# Shaping a nanobody against a RelE/ParE family toxin

The target is a RelE/ParE family toxin from a type II toxin-antitoxin system of Hymenobacter, possibly a single domain of the protein. The binder is a nanobody, whose framework carries three variable loops, CDR1 to CDR3.

Target sequence: MSDSNGQIRSLKIYGDEFWTFYNKQNQKIQDRILWTFRLIREIPVVPEKYLKHLTGTVGLYEIRISAGSDIFRIFCFFDEGRLVIVLNGFQKKTQKTPPNEIERAERLRKQYYEDKAK

Starting nanobody: QVQLVESGGGLVQAGGSLRLSCAASGRTSRIIIMGWFRQAPGKEREFVAVVGWNGDDTDYAHSVKGRFTISRDNAKNTVYLQMNSLKPEDTAVYYCAVIIRRSPSRVYMYWGQGTQVTVSS

Backbone model:
Amino acid sequence: MSDSNGQIRSLKIYGDEFWTFYNKQNQKIQDRILWTFRLIREIPVVPEKYLKHLTGTVGLYEIRISAGSDIFRIFCFFDEGRLVIVLNGFQKKTQKTPPNEIERAERLRKQYYEDKAK
Amino acid sequence: QVQLVESGGGLVQAGGSLRLSCAASGRTSRIIIMGWFRQAPGKEREFVAVVGWNGDDTDYAHSVKGRFTISRDNAKNTVYLQMNSLKPEDTAVYYCAVIIRRSPSRVYMYWGQGTQVTVSS
């Protein structure tokens, strides 16, 4: 087996919103998403072209996917134990991140911690 | 189980060219993405290039764009990296990686053992 390394991060998809987004995408975009998720799991320093802190937020990150001129973002955050919690995804149509997608991610993060505390 | 074998590394003068190859064997159905990474001494492994299933969905690290070309031959399950205009900064161990789809939402990633590229000034 050429891959003897364990993953250095785990990904967990919280809720159904990511899957609704994912299932609407064509196979090229789906493949790029899965590739990027594997990179996040396995590479110690993930290049900013794939994963970057979302400026103006506390601990929210965007997973960055591009195919040609089409741009997609998937919001996530880090929980304890090198766990990446994947929240929502969307296609970016302008240079500015839509505020409602940020609000959706923050709501999902709050819900995640409320569920975890139960 | 999938095995990856890199070849084509070596010593080359600045400005020169090398072509790396990486052949996948074993359970290779549904290889969907192939790519190259590199690791210089004292640095973290970094992305170099990626190519999608059709061979025309490519992407490159900024530092190699315009000098490196990734391609794949699906009949041979092989990915190539043509490296032109090489610089000393390109000196690294180069690793290939592949993603194989096993279910609609789950993939496995396999890495090669790496091939050394050394660019002398």
């Amino acid at each position: 087996m050429s891959d003897s390394n364990g993953q250095i991060r785990s990904l967990k998809i919280y809720g159904d919103e990511f899957w609704t987004f994912y299932n609407k995408q064509n196979q090229k975009i789906q493949d790029r998403i899965l590739w990027t998720f594997r990179l996040i799991r396995e590479i110690p320093v993930v290049p900013e072209k794939y994963l970057k802190h979302l400026t103006g937020t506390v601990g929210l990150y965007e997973i960055r996917i591009s195919a040609g001129s089409d741009i997609f973002r998937i919001f996530c955050f880090f929980d304890e134990g090198r766990l990446v919690i994947v929240l929502n995804g969307f296609q970016k149509k302008t240079q500015k991140t839509p505020p409602n997608e940020i609000e959706r991610a923050e709501r999902l993060r709050k819900q995640y911690y409320e569920d975890k505390a139960k | 189980q999938v095995q990856l074998v890199e070849s084509g590394g070596g010593l080359v003068q600045a400005g020169g060219s090398l072509r790396l190859s990486c052949a996948a064997s074993g359970r290779t159905s549904r290889i969907i993405i192939m790519g190259w990474f590199r690791q210089a001494p004292g640095k973290e492994r970094e992305f170099v290039a990626v190519v999608g299933w059709n061979g025309d969905d490519t992407d490159y690290a900024h530092s190699v764009k315009g000098r490196f070309t990734i391609s794949r031959d699906n009949a041979k399950n092989t990915v190539y990296l043509q490296m032109n205009s090489l610089k000393p900064e390109d000196t690294a161990v180069y690793y290939c990686a592949v993603i194989i789809r096993r279910s609609p939402s789950r993939v496995y990633m396999y890495w090669g053992q790496g091939t050394q590229v050394t660019v002398s000034s």

The site on the target is mostly helical. It mixes aromatic and aliphatic residues, such as Trp19, Tyr22, Leu34 and Trp35, with charged ones, such as Asp31, Arg32, Arg38 and Glu42, while a loop adds Lys49 and Tyr50. Numbering runs sequentially along each chain and follows no antibody scheme.

All structures and binding effects here are computed, not measured. Each candidate is compared with the parent sequence, the best design up to that point.

## D59K + V107F

Binder Asp59 in CDR2 forms a salt bridge with target Lys49, and Val107 in CDR3 rests against target Leu34 and Arg38. What follows from reversing the charge of one and enlarging the other?

Result: The candidate ranks far lower, with no reliable placement on the target. Repulsion from Lys49 and crowding by phenylalanine are both plausible causes.

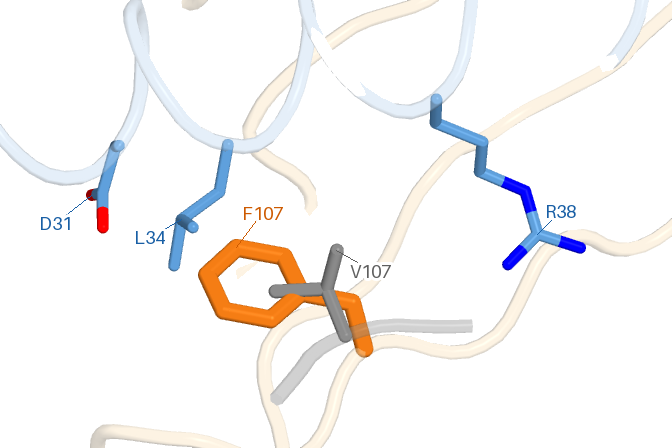
V107F beside target Asp31, Leu34 and Arg38, with the old side chain gray, the new one orange and target residues blue. The close-ups each come from a single predicted structure, whose polar contacts are dashed; the text goes by what most predictions agree on, which may be fewer bonds.

## I32H + D57Q

Binder Ile32 in CDR1 touches target Asp31. Asp57 in CDR2 touches target Lys28 and holds Arg32 through a salt bridge and a backbone hydrogen bond. Can histidine and glutamine serve here?

Result: The modelled interaction gets weaker, and the pose is uncertain. Glutamine cannot keep the salt bridge, though either mutation could be responsible.

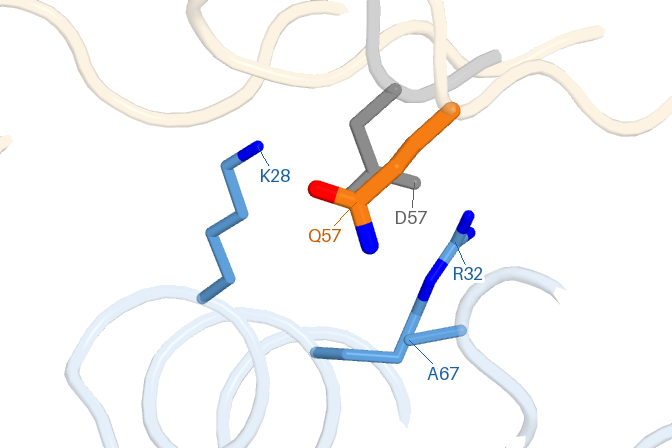
D57Q with target Lys28 and Arg32.

## D59L

What happens when binder Asp59 gives up its salt bridge to target Lys49 and becomes a neutral leucine?

Result: The ranking is about the same, so the parent sequence stays. Leucine lies against target Lys49 and Tyr50, and the pose shifts. Binder Arg30 gains a salt bridge to target Asp31 while some framework packing is lost, so gains and losses may cancel.

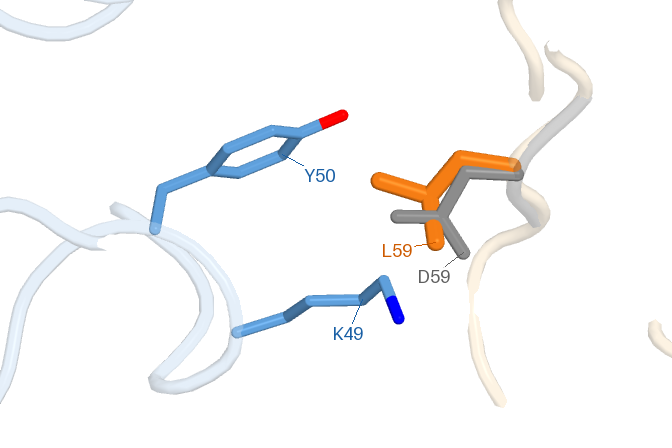
D59L with target Lys49 and Tyr50, the old binder laid onto the new pose.

## I33L + R101P

Binder Ile33 in CDR1 meets target Asp31, Arg32 and Trp35, while Arg101 in CDR3 forms a salt bridge with that aspartate. How do leucine and proline fare?

Result: This pair ranks lower and leaves its contacts unresolved. Proline removes a charge and restricts the backbone, which makes it a suspect, but its effect is not isolated.

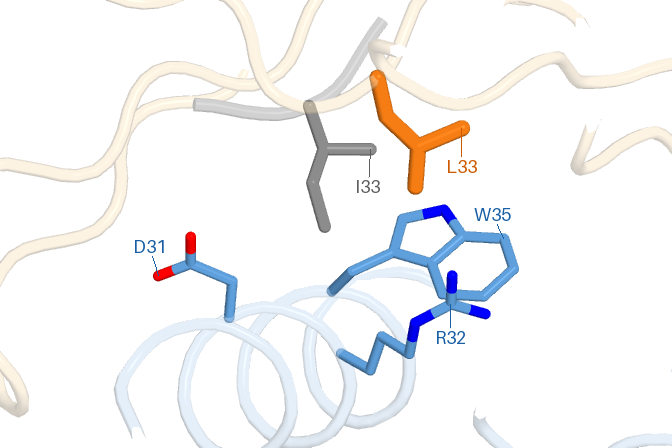
I33L with target Asp31, Arg32 and Trp35.

## I32M + R106P

Binder Ile32 contacts target Asp31, and Arg106 in CDR3 sits near the like charge of target Arg41. Does it help to lengthen the first and neutralize the second?

Result: The modelled interaction weakens, and no dependable pose emerges. Any relief from repulsion may be outweighed by a stiffer loop or a poorly fitting methionine.

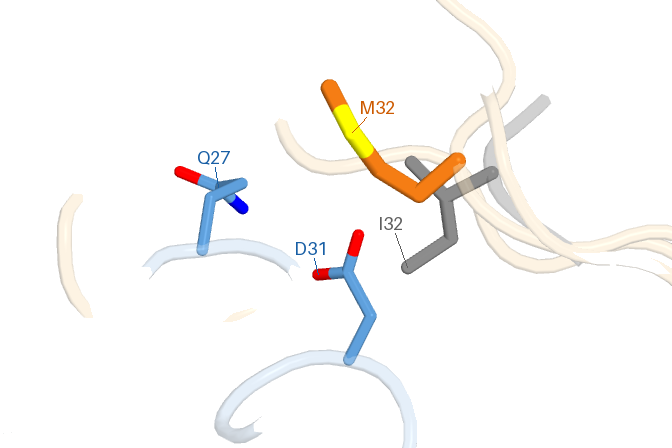
I32M with target Gln27 and Asp31.

## R101T

Can a short, uncharged threonine replace binder Arg101, the salt-bridge partner of target Asp31?

Result: Threonine ranks lower. The complex cannot be modelled with confidence, but loss of the charge pair is the likely reason.

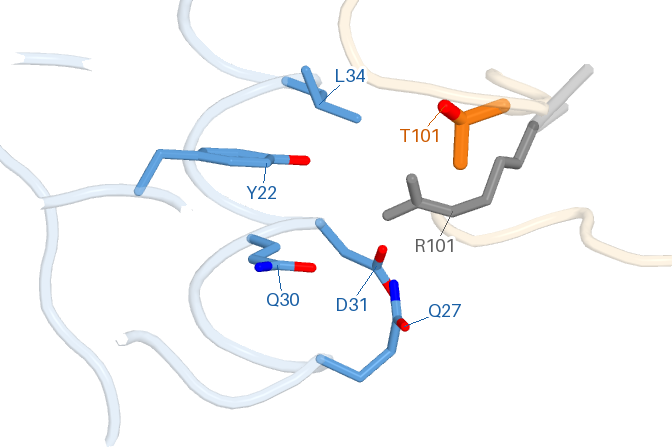
R101T with target Tyr22, Gln30 and Asp31.

## S105Y + Y110F

In CDR3, binder Ser105 touches target Trp19, and Tyr110 has no steady target contact. What comes of adding a ring to one and removing a hydroxyl from the other?

Result: The modelled interaction gets much stronger, and both mutations enter the parent sequence. Tyr105 lies against target Trp19, Tyr22 and Asn23 and hydrogen-bonds to Asn23, while Phe110 only grazes target Ser2. Binder Arg101 also gains hydrogen bonds to target Gln30 and the Gln27 backbone. Tyrosine seems suited to this aromatic patch with a polar edge, although neither mutation is tested alone.

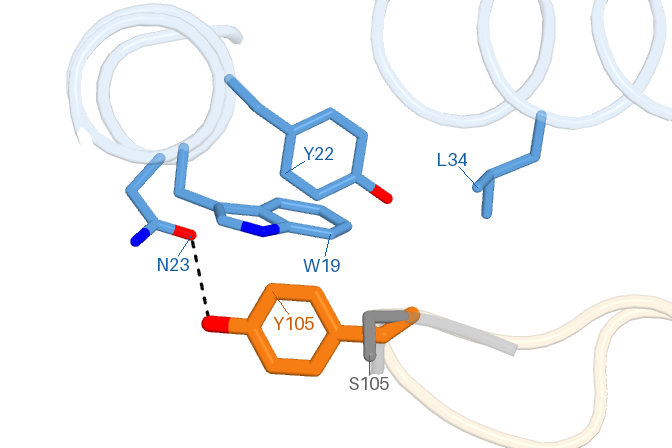
S105Y with target Trp19, Tyr22 and Asn23.

## Y105R + V107I

Binder Tyr105 spans target Trp19, Tyr22 and Asn23. Binder Val107 touches target Leu34 and makes a backbone hydrogen bond to Arg38. How do arginine and isoleucine compare?

Result: They rank far lower. Arg105 keeps the Trp19 contact and the Asn23 hydrogen bond but loses packing against Tyr22 and Asn23, while Ile107 touches Leu34 and Arg38. The ring's broad surface may be what is missing, though isoleucine could contribute.

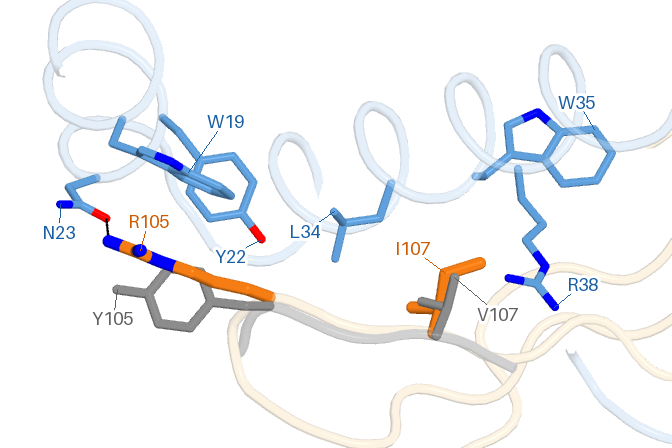
Y105R + V107I with target Trp19, Tyr22, Asn23, Leu34 and Arg38.

## R101G + M109Q

Binder Arg101 engages target Gln27, Gln30 and Asp31, and Met109 in CDR3 lies along target Arg38 and Glu42. What if the first loses its side chain and the second turns polar?

Result: A much weaker modelled interaction follows, without a trustworthy pose. Losing the salt bridge, the nonpolar packing or both could explain it.

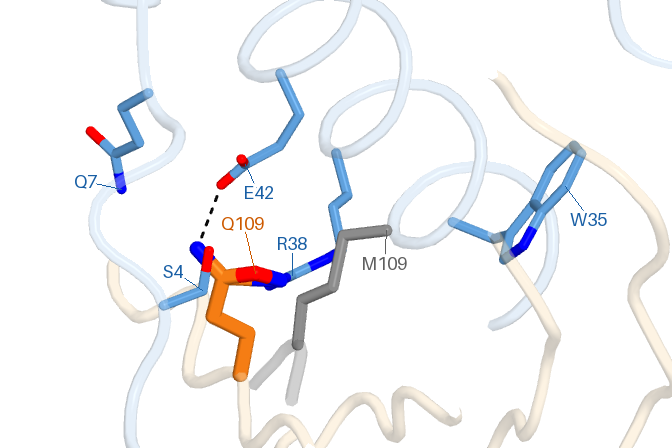
M109Q with target Trp35, Arg38 and Glu42.

## R101K + P104S

Binder Arg101 pairs with target Asp31, and Pro104 in CDR3 makes a backbone hydrogen bond to target Tyr22. What do another cation and a more flexible residue bring?

Result: The candidate ranks lower. Lys101 keeps the salt bridge but loses arginine's other contacts, and Ser104 merely brushes target Tyr22 and Leu34. Lost hydrogen bonds or a looser loop may be the cost.

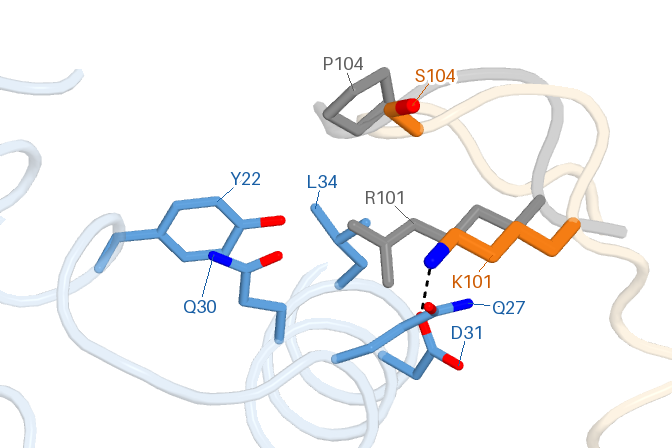
R101K + P104S with target Tyr22, Gln30, Asp31 and Leu34.

## M109Q

Glutamine is close to methionine in size. As the only mutation, can it stand in for binder Met109 against target Arg38 and Glu42?

Result: The modelled interaction gets far weaker, and the placement becomes unreliable. Charged side chains have hydrocarbon stems, and these may need a nonpolar neighbor. This mutation could account for the fall with R101G + M109Q.

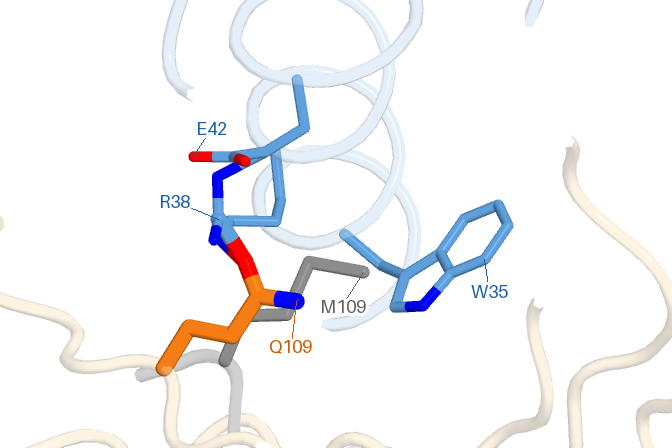
M109Q beside target Trp35, Arg38 and Glu42.

## P104F + Y105L

Binder Pro104 hydrogen-bonds through its backbone to target Tyr22, and Tyr105 covers target Trp19, Tyr22 and Asn23. Can the aromatic ring move one position earlier?

Result: This arrangement ranks much lower. Phe104 reaches Trp19 and Tyr22, but Leu105 touches only Trp19, and both positions lose their hydrogen bonds. Nonpolar contact alone appears insufficient here.

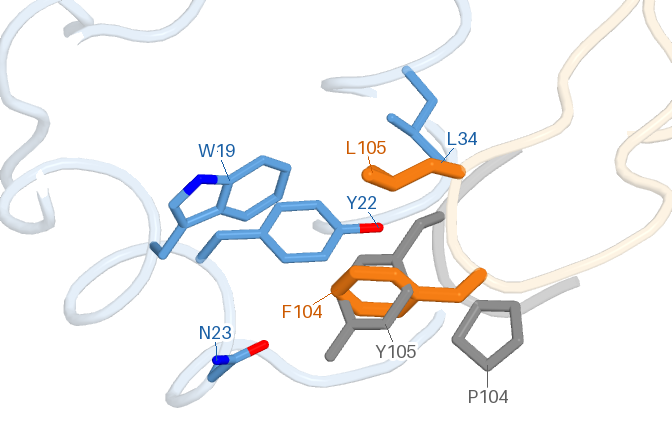
P104F + Y105L with target Trp19, Tyr22 and Asn23.

## I33F

In the current parent sequence, binder Ile33 contacts only target Trp35. What does a larger, aromatic side chain do?

Result: The modelled interaction gets stronger, and I33F is carried forward. Phe33 reaches target Asp31 and Arg32 as well as Trp35. That wider coverage probably outweighs binder Arg101 losing its hydrogen bond to target Gln27 and its packing against Asp31.

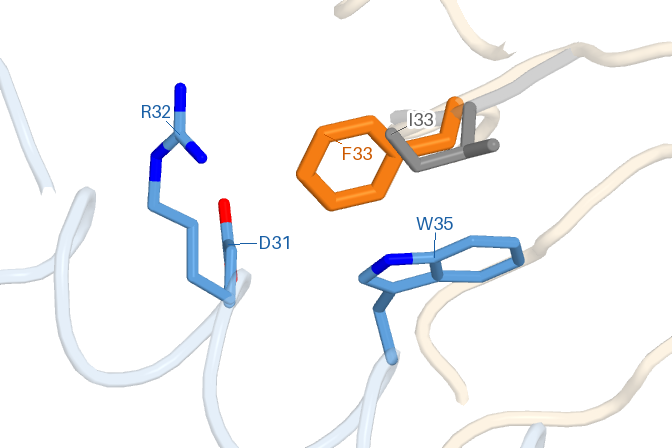
I33F with target Asp31, Arg32 and Trp35.

## I32H + M109Y

Binder Ile32 sits against target Asp31, and Met109 against target Arg38 and Glu42. Is there room for rings at these positions?

Result: The candidate ranks far lower, and its contacts cannot be assigned. Tyrosine may be too bulky, but I32H also appears in an earlier lower-ranking pair, so the cause stays open.

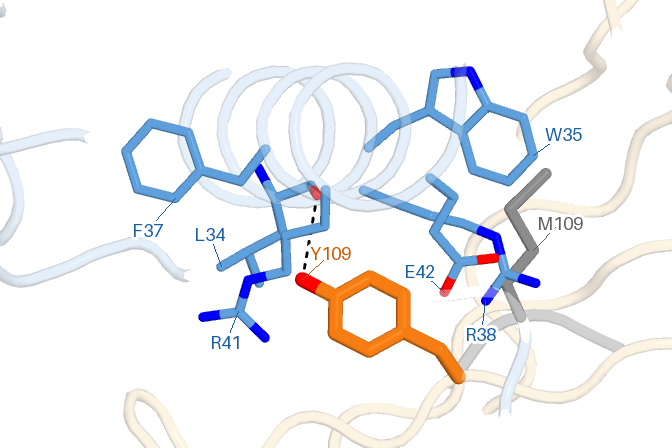
M109Y with target Trp35, Arg38 and Glu42.

## R101K

Binder Arg101 now holds target Asp31 through a salt bridge alone. Does it matter whether lysine supplies the charge?

Result: The ranking is essentially unchanged, and the parent sequence keeps arginine. Lysine forms the same salt bridge, which, given the drop with threonine, suggests that a long, positive side chain is what counts.

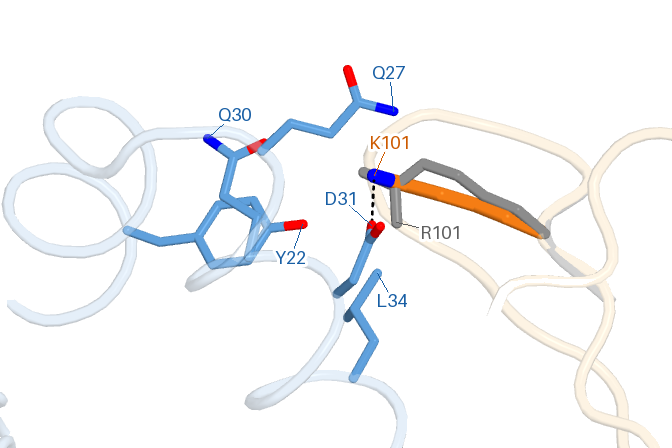
R101K with target Tyr22, Gln30 and Asp31.

## D59N + P104A

Binder Asp59 pairs with target Lys49 and hydrogen-bonds to Tyr50, while binder Pro104 keeps its backbone bond to target Tyr22. How much do two substitutions of modest size change?

Result: The modelled interaction becomes much weaker, with no settled pose. The earlier tolerance of D59L points tentatively to lost proline rigidity, but asparagine may carry its own cost.

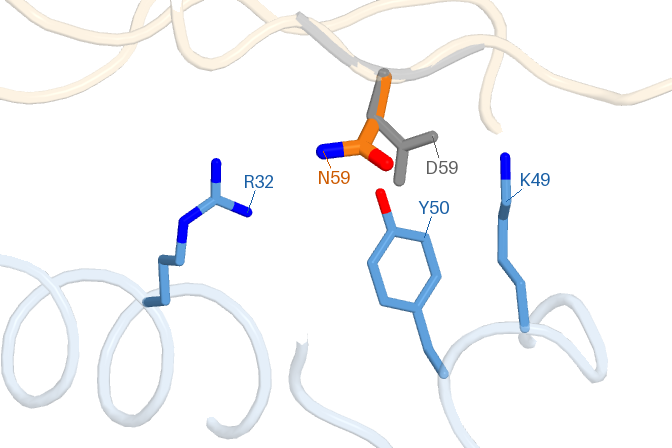
D59N with target Arg32, Lys49 and Tyr50, the candidate laid onto the earlier design's pose.

## F33L + G52W

Binder Phe33 covers target Asp31, Arg32 and Trp35, and Gly52 in CDR2 makes no steady contact. What happens when the bulk moves from CDR1 to CDR2?

Result: The candidate ranks higher and becomes the parent sequence. Trp52 covers those same target residues, Leu33 stays against Trp35, and binder Arg101 gains contact with target Leu34. Leucine may leave room for the large indole ring, but the two effects cannot be separated.

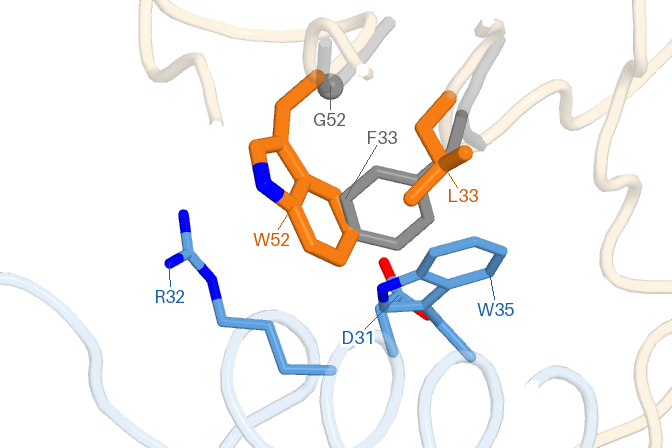
F33L + G52W with target Asp31, Arg32 and Trp35.

## W52G + W53R

Binder Trp52 lies across target Asp31, Arg32 and Trp35, while its CDR2 neighbor Trp53 has no steady contact. Can a positive charge take the place of these rings?

Result: The modelled interaction gets weaker. Arg53 forms a salt bridge with Asp31, but Gly52 hardly reaches Arg32. The new charge pair apparently does not repay the lost packing.

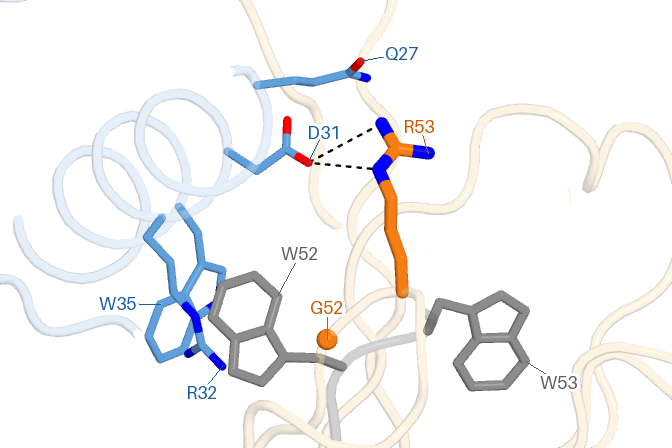
W52G + W53R with target Asp31, Arg32 and Trp35.

## The best design and what the target wants

The best design carries I33L + G52W + S105Y + Y110F. It ranks far higher than the starting nanobody, and its interface is predicted with confidence.

Final sequence: QVQLVESGGGLVQAGGSLRLSCAASGRTSRIILMGWFRQAPGKEREFVAVVWWNGDDTDYAHSVKGRFTISRDNAKNTVYLQMNSLKPEDTAVYYCAVIIRRSPYRVYMFWGQGTQVTVSS

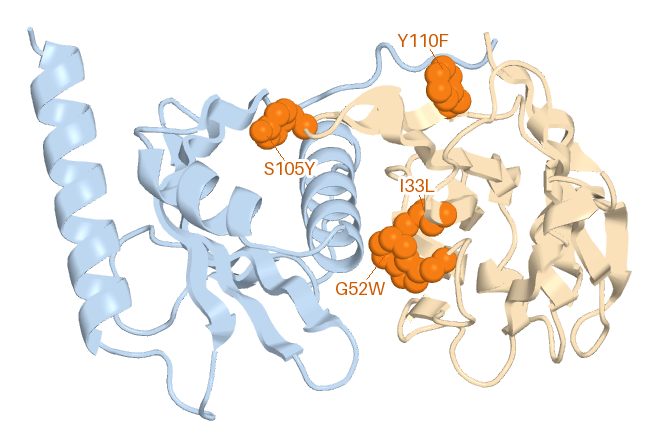
The whole final complex, with the target pale blue, the binder pale orange and side chains that differ from the start as orange spheres.

The predictions favor aromatic cover over two target patches. At Trp19, Tyr22 and Asn23, they favor tyrosine at binder position 105, offering both a ring and a hydrogen bond. At target Asp31, Arg32 and Trp35, they favor phenylalanine at binder position 33 or, better, tryptophan at 52 with leucine at 33.

They also favor arginine or lysine at binder position 101, facing target Asp31, and flexible, nonpolar methionine at 109, along target Arg38 and Glu42. Binder Ile32, Asp57, Pro104 and Val107 look worth keeping, though that evidence comes only from paired mutations. Position 59 accepts aspartate or, in the starting design, leucine. Binder framework residues Phe37, Phe47 and Trp111 add packing but are untested.

The predictions argue against threonine at binder position 101 and glutamine at 109. Less directly, they discourage new prolines in CDR3, a positive charge facing target Lys49, and removal of the binder's rings at 52 and 105.